The target is a HigA family addiction module antidote protein from Eubacteriales, the antitoxin of a toxin-antitoxin pair. Its site combines an N-terminal loop with helical surfaces bearing acidic and hydrophobic side chains.

Target sequence: MMDLEPISPGEILQEEFLNPLNITAYRLAKEIHIPQSRISDILSGKRGITADTAMRFAMYFGTTPQFWLNIQNQYDLDMLKVSGKIVNMSDIRPYNLMQG

The binder is a nanobody, and its starting sequence is: QWQLVESGGGLVQAGGSLRLSCTASGFPVRGSVMGWYRQTAGNEREWVAFILFVRRKKYADSVKGRFTISRDNAKNTVYLQMNSLKPEDTAVYYCAAVEFADFSALNPEFPYWGQGTPVTVSS

Predicted starting complex, target first:
């Protein structure tokens, strides 16, 4: 089994956008009109990407906002699995939706 | 449509080197997790390496220190540099891809595959 750590949106922002484009967190925050502390928190993984932030990143970097939101969603699911919280959900029984 | 084309396979003596290439069309490699797998006859495909970006690469234990994965965004190509090759490295090598948005690090699945490039390492 491959032992990969979940990939946060902040890691993707840093490694695929900021580093290759030589853009600082300060410049990004200034140009998309949000506090630098919000960018720093996203980069460190302390803050997730909301629809508002995803739209701002999309406009600035030329992506879709869905690119960022989908990455955030997958990260949250992976972190849930790593936390072991899914074991606490093992008693949830599926509702039989097809008996209608 | 997404397409991956591998090249660079061939026959090489043990201890030799090969560089495999995987050129993508229809999508940028920059927005994707790229991987290499290999398959011997009668066996399931075996993971060899992943690259997410320059600082996040992962290798199977059997190839660590001998193989290096890299990415060239301008050429839309991923490479596998294979050094110190052994007869047990003989396989068909496949390139695989998935967009970042669809990638699960804990259960990696790749919807896109190349056709494969055969590598034979003779003793």
């Amino acid at each position: 089994m491959m032992d990969l750590e979940p990939i946060s949106p902040g890691e993707i922002l840093q490694e695929e956008f900021l580093n290759p484009l030589n853009i600082t967190a300060y410049r990004l925050a200034k140009e998309i009109h949000i506090p630098q502390s919000r960018i720093s928190d996203i980069l460190s993984g302390k803050r997730g990407i909301t629809a508002d932030t995803a739209m701002r990143f999309a406009m600035y970097f030329g992506t879709t906002p869905q690119f960022w939101l989908n990455i955030q969603n997958q990260y949250d699911l992976d972190m849930l699995k790593v936390s072991g919280k899914i074991v606490n959900m093992s008693d949830i029984r599926p509702y039989n939706l097809m008996q209608g | 449509q997404w397409q991956l084309v591998e090249s660079g396979g061939g026959l090489v003596q043990a201890g030799g080197s090969l560089r495999l290439s995987c050129t993508a069309s229809g999508f940028p490699v920059r927005g994707s997790v790229m991987g290499w797998y290999r398959q011997t006859a009668g066996n399931e495909r075996e993971w060899v390496a992943f690259i997410l970006f320059v600082r996040r690469k992962k290798y199977a234990d059997s190839v660590k220190g001998r193989f290096t994965i890299s990415r060239d965004n301008a050429k839309n190509t991923v490479y596998l540099q294979m050094n110190s090759l052994k007869p047990e490295d003989t396989a068909v090598y496949y390139c695989a891809a998935v967009e970042f948005a669809d990638f699960s690090a804990l259960n990696p699945e790749f919807p896109y595959w190349g056709q494969g490039t055969p590598v034979t390492v003779s003793s």

Nothing here is measured in a lab: every structure and every outcome is a computational prediction. Numbering is sequential along each chain and follows no antibody scheme. Each round mutates the baseline, the best binder so far, and mutations carry forward only when they produce a new baseline.

Q: What does L52I, in CDR2, do to the starting design?

A: It ranks about the same, so the baseline stays. Leucine and isoleucine both rest against the target's Ile7, which suggests that this hydrophobic contact tolerates either branching pattern.

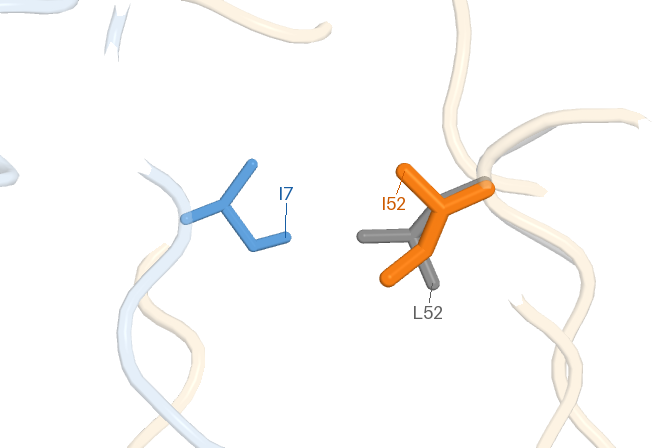
L52I beside target Ile7, with the old side chain in gray, the new one in orange and the target in blue. Throughout, dashed lines are the polar contacts of just the one model drawn; the text goes by what most predictions agree on, which may be fewer bonds.

Q: How does R56N + A101L fare?

A: Predicted affinity is lower. Binder Arg56 forms a salt bridge with target Glu11 and a hydrogen bond to the backbone of Glu5, while Ala101 in CDR3 grazes the target's Phe67, Asn70, Ile71 and Gln74. The variant cannot be placed reliably. Short, neutral asparagine cannot replace the salt bridge, and leucine may crowd the helix, but their effects are not separated.

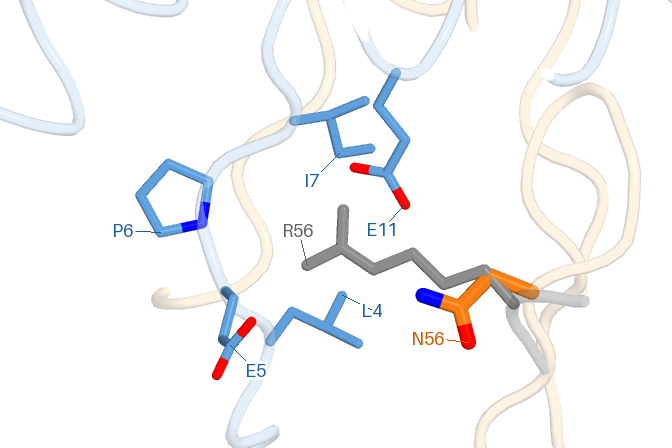
R56N, laid onto the earlier design's pose, near target Glu5 and Glu11.

Q: What follows from F53T + F100Y?

A: The pair ranks higher and becomes the baseline. In CDR2, Phe53 lies against target Glu11, Glu15 and Glu16; Thr53 keeps the first two contacts and hydrogen-bonds to Glu11. The backbone of binder Val54 gains a bond to target Glu16, though a few contacts elsewhere disappear. In CDR3, Tyr100 retains phenylalanine's packing with target Ile12, Glu16 and Ile71, adds Phe67 and hydrogen-bonds to Glu16. Hydroxyls plausibly suit these glutamates, but neither mutation can be credited alone.

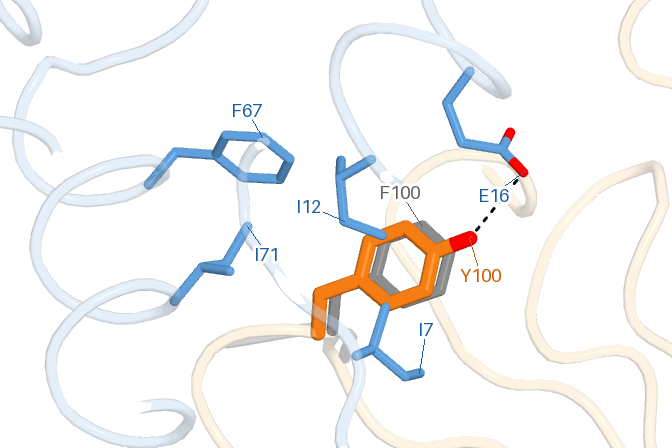
F100Y among target Ile12, Glu16, Phe67 and Ile71.

Q: Where does Y100F + L106I rank?

A: About level with the baseline, which is kept. Phe100 loses the hydrogen bond to target Glu16 but preserves the ring's packing, and Ile106 meets target Asp78, Lys81 and Val82 just as leucine does. The ring at 100 therefore seems to matter more than its hydroxyl.

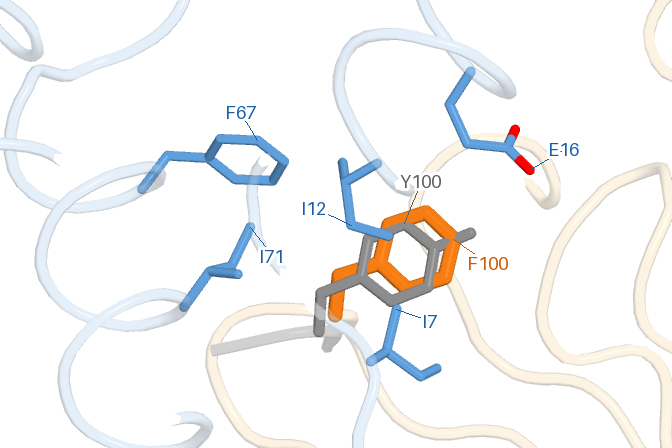
Y100F with target Ile12, Glu16, Phe67 and Ile71.

Q: What is the effect of A101Y + A105K in CDR3?

A: The pair is predicted to weaken binding greatly. In the baseline, Ala101 touches target Asn70, while Ala105 sits against target Leu4 and bonds through its backbone to Asp78. No dependable pose emerges for the variant, so crowding by the two much larger side chains is only a possible explanation.

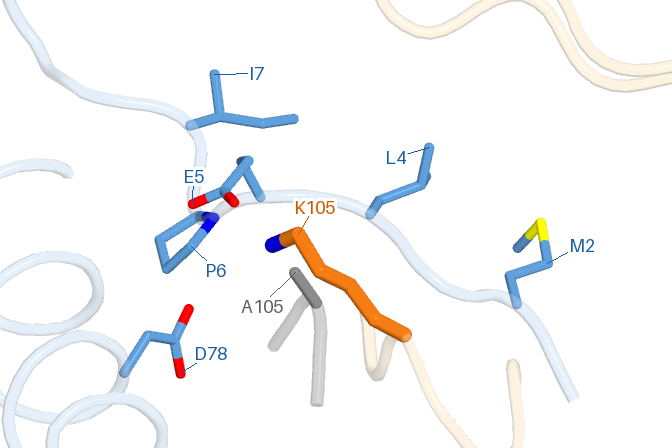
A105K near target Leu4, Pro6 and Asp78.

Q: How does G31F + A105L compare with the baseline?

A: It ranks lower. Gly31 in CDR1 only brushes target Phe67, whereas Phe31 engages both Phe17 and Phe67. Leu105 keeps alanine's contacts and adds packing against target Pro6 and Asp78, while binder Pro108 loses target Met2. These mostly added contacts do not explain the drop or show which mutation causes it.

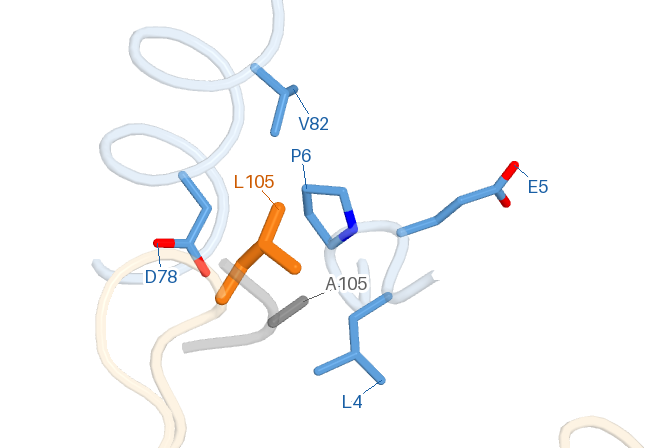
A105L with target Leu4, Pro6 and Asp78.

Q: What happens with V54A + F103L?

A: Predicted affinity is essentially unchanged, and the baseline stands. Ala54 keeps valine's backbone hydrogen bond to target Glu16. Binder position 103 switches from target Ile7 to Leu4, and Ala105 gains contacts with the same loop, but binder Tyr100 loses its bond to target Glu16 and its contact with Phe67. Gains and losses may roughly cancel.

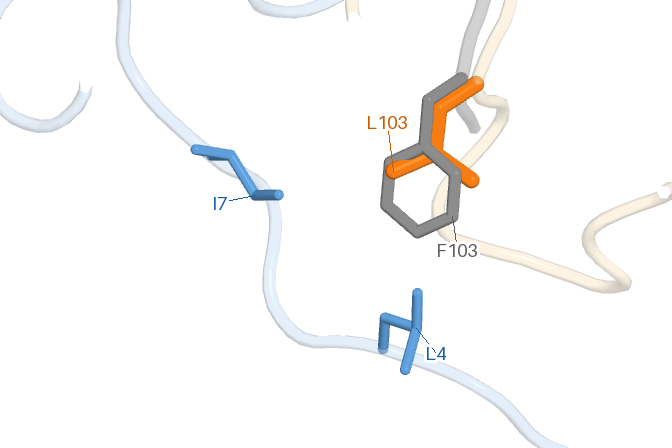
F103L beside target Leu4 and Ile7.

Q: What does a round with T53Y + A105M give?

A: A lower predicted affinity. Tyr53 keeps threonine's contacts and also reaches target Glu16, but binder Val54 loses its backbone bond to that residue. Met105 touches target Asp3, giving up alanine's packing with Leu4 and backbone bond to Asp78. Either larger side chain could be disturbing the backbone's fit.

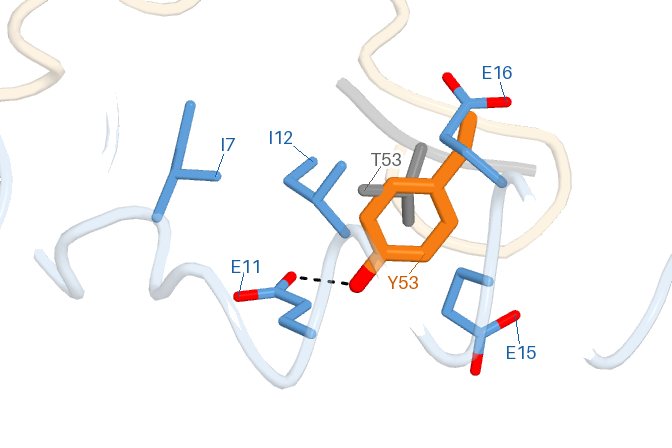
T53Y among target Glu11, Glu15 and Glu16.

Q: How does V54A + P108I fare?

A: It is predicted to strengthen binding, and both mutations join the baseline. Ala54 preserves the backbone bond to target Glu16. In CDR3, Ile108 lies against target Leu4, whereas proline touches Met2. Since V54A also appears in a neutral pair, P108I is the likelier contributor, perhaps through hydrophobic fit or a freer backbone, but no round isolates it.

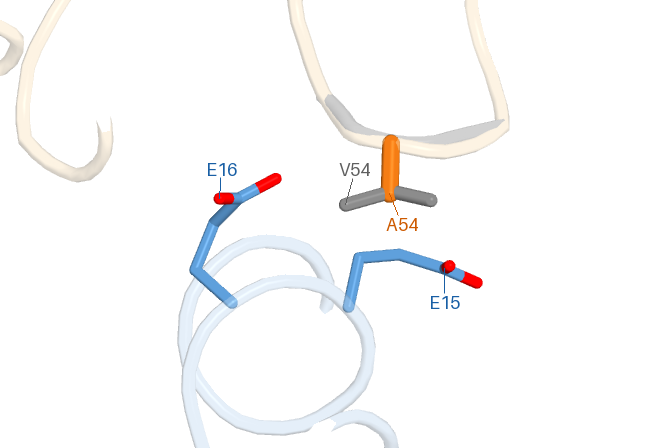
V54A next to target Glu15 and Glu16.

Q: Where does T53Q + L106N rank?

A: Far lower, and the binder shifts its pose. Gln53 contacts target Ile7 and Ile12, abandoning threonine's hydrogen bond to Glu11, and binder Arg55 loses its salt bridge to target Glu15. Leu106 covers target Asp78, Lys81 and Val82, but Asn106 only skims Met1 and Met2. Disturbing two separate anchors may explain the shift, though each mutation's share is unknown.

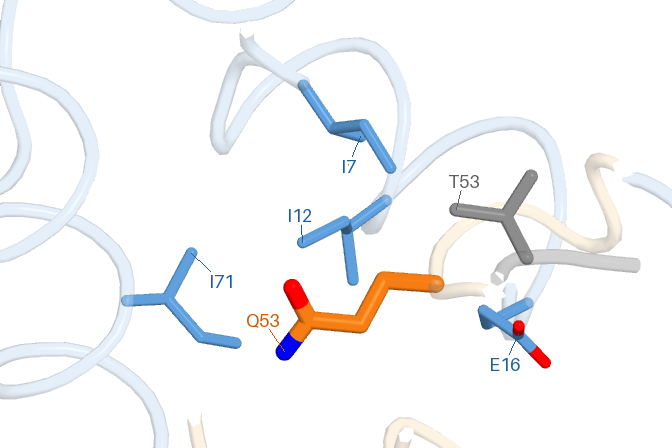
T53Q, with the old binder laid onto the new pose, near target Ile7 and Ile12.

Q: What does I108Y do?

A: It leaves predicted affinity about the same, so Ile108 stays. Tyrosine keeps the contact with target Leu4, adds Met1 and Met2, and hydrogen-bonds to the Met2 backbone, while binder Lys58 loses target Leu4. Contacts with a chain end, which is often flexible, may be worth little.

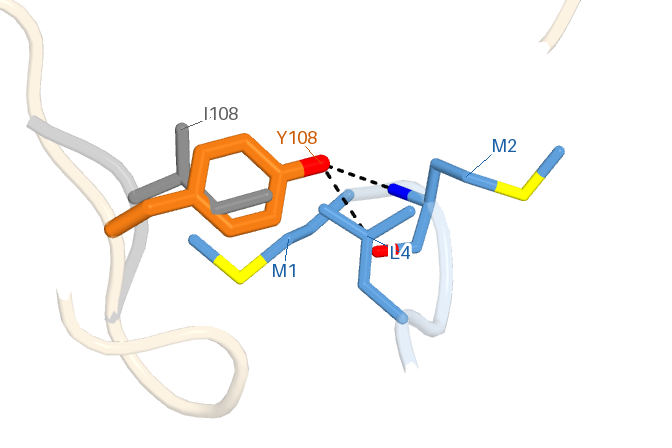
I108Y beside target Met1, Met2 and Leu4.

Q: What is the effect of Y100S?

A: The variant ranks lower. Tyr100 spans the target's Ile12, Glu16, Phe67 and Ile71, whereas serine scarcely reaches the two isoleucines and makes no bond to Glu16. Since phenylalanine is tolerated here, the likely cause is the loss of a ring that fills this largely hydrophobic patch.

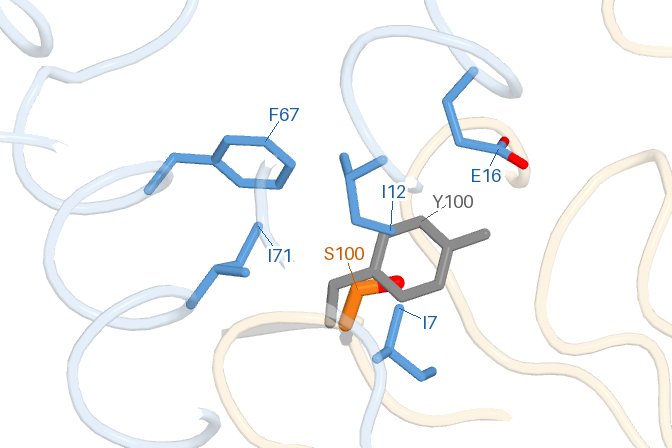
Y100S among target Ile12, Glu16, Phe67 and Ile71.

Q: What happens with A105S?

A: It is predicted to weaken binding. Serine still touches target Leu4 and adds a hydrogen bond to its backbone, but alanine's backbone bond to target Asp78 disappears, and binder Ser104 loses target Gln74. Every variant replacing Ala105 ranks lower, suggesting a spot best fitted by a methyl group, although only this round tests the position alone.

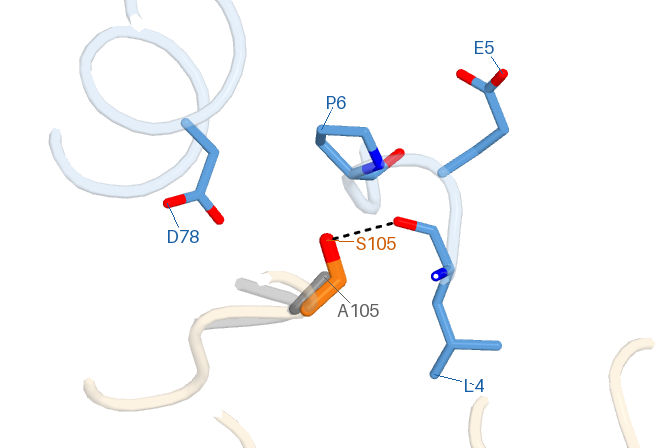
A105S near target Leu4 and Asp78.

Q: How does G31L compare with the baseline?

A: Predicted affinity is higher, making this the new baseline. Glycine has no consistent target contact, while leucine settles against the target's Phe17 and Phe67, probably burying their hydrophobic surface. Binder Phe31 reaches the same pair in a lower-ranking variant, but that one also carries A105L, so phenylalanine itself is not ruled out.

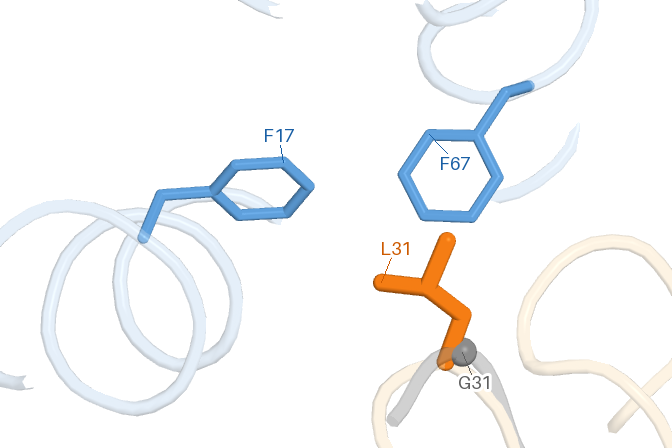
G31L beside target Phe17 and Phe67.

Q: What follows from Y100G + F103Y?

A: Predicted affinity is far lower. Gly100 gives up tyrosine's packing and hydrogen bond, leaving a faint contact with target Ile71. Tyr103 keeps phenylalanine's contact with target Ile7, loses Leu4 and bonds to the backbone of Glu5. Given Y100S, the missing ring is the likelier cause, though F103Y may contribute.

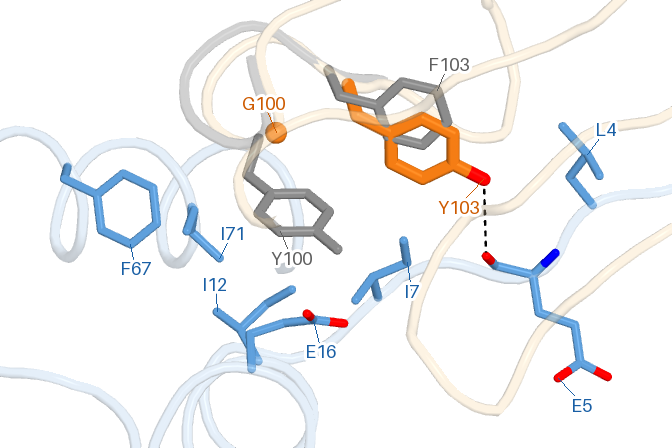
Y100G + F103Y with target Leu4, Glu5, Ile7, Ile12, Glu16, Phe67 and Ile71.

Q: What does A54D do?

A: It ranks far lower. Ala54 bonds through its backbone to target Glu16, close to Glu11 and Glu15. The variant's pose is too uncertain to interpret, but with neutral valine and alanine both accepted here, repulsion between aspartate and these glutamates is a reasonable inference.

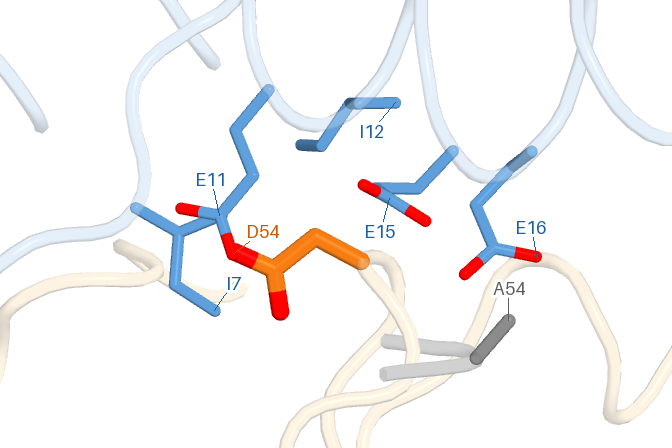
A54D, laid onto the earlier design's pose, near target Glu11, Glu15 and Glu16.

The best design overall carries G31L + F53T + V54A + F100Y + P108I. It ranks far higher than the start, and its interface is predicted with confidence.

Its sequence is: QWQLVESGGGLVQAGGSLRLSCTASGFPVRLSVMGWYRQTAGNEREWVAFILTARRKKYADSVKGRFTISRDNAKNTVYLQMNSLKPEDTAVYYCAAVEYADFSALNIEFPYWGQGTPVTVSS

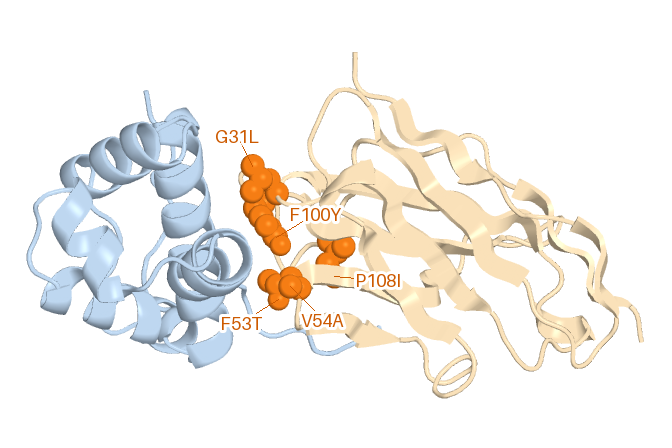
The whole final complex, with the target in pale blue, the binder in pale orange and the side chains that differ from the start as orange spheres.

Against the target's hydrophobic helical surface, the predictions favor an aromatic ring at binder position 100, facing Ile12, Phe67 and Ile71, and a nonpolar side chain such as leucine at 31, facing Phe17 and Phe67. Around the target's Glu11, Glu15 and Glu16, they favor positive charge and hydrogen bonds, supplied by the binder's Arg55, Arg56, Arg71 and Thr53 and by the backbone of a small neutral residue at 54.

The binder's Leu52 and Phe103 cover target Leu4 and Ile7, with some latitude for other hydrophobic residues, and position 108 accepts isoleucine or tyrosine. Near target Asp78, the preferred designs keep Ser104, alanine at 105 and leucine or isoleucine at 106.

The predictions argue against an acid at 54, a tiny residue at 100 and replacing Ala105. With less certainty, because the mutations come in pairs, they also disfavor enlarging Ala101 or Thr53, removing Arg56 and making 106 polar.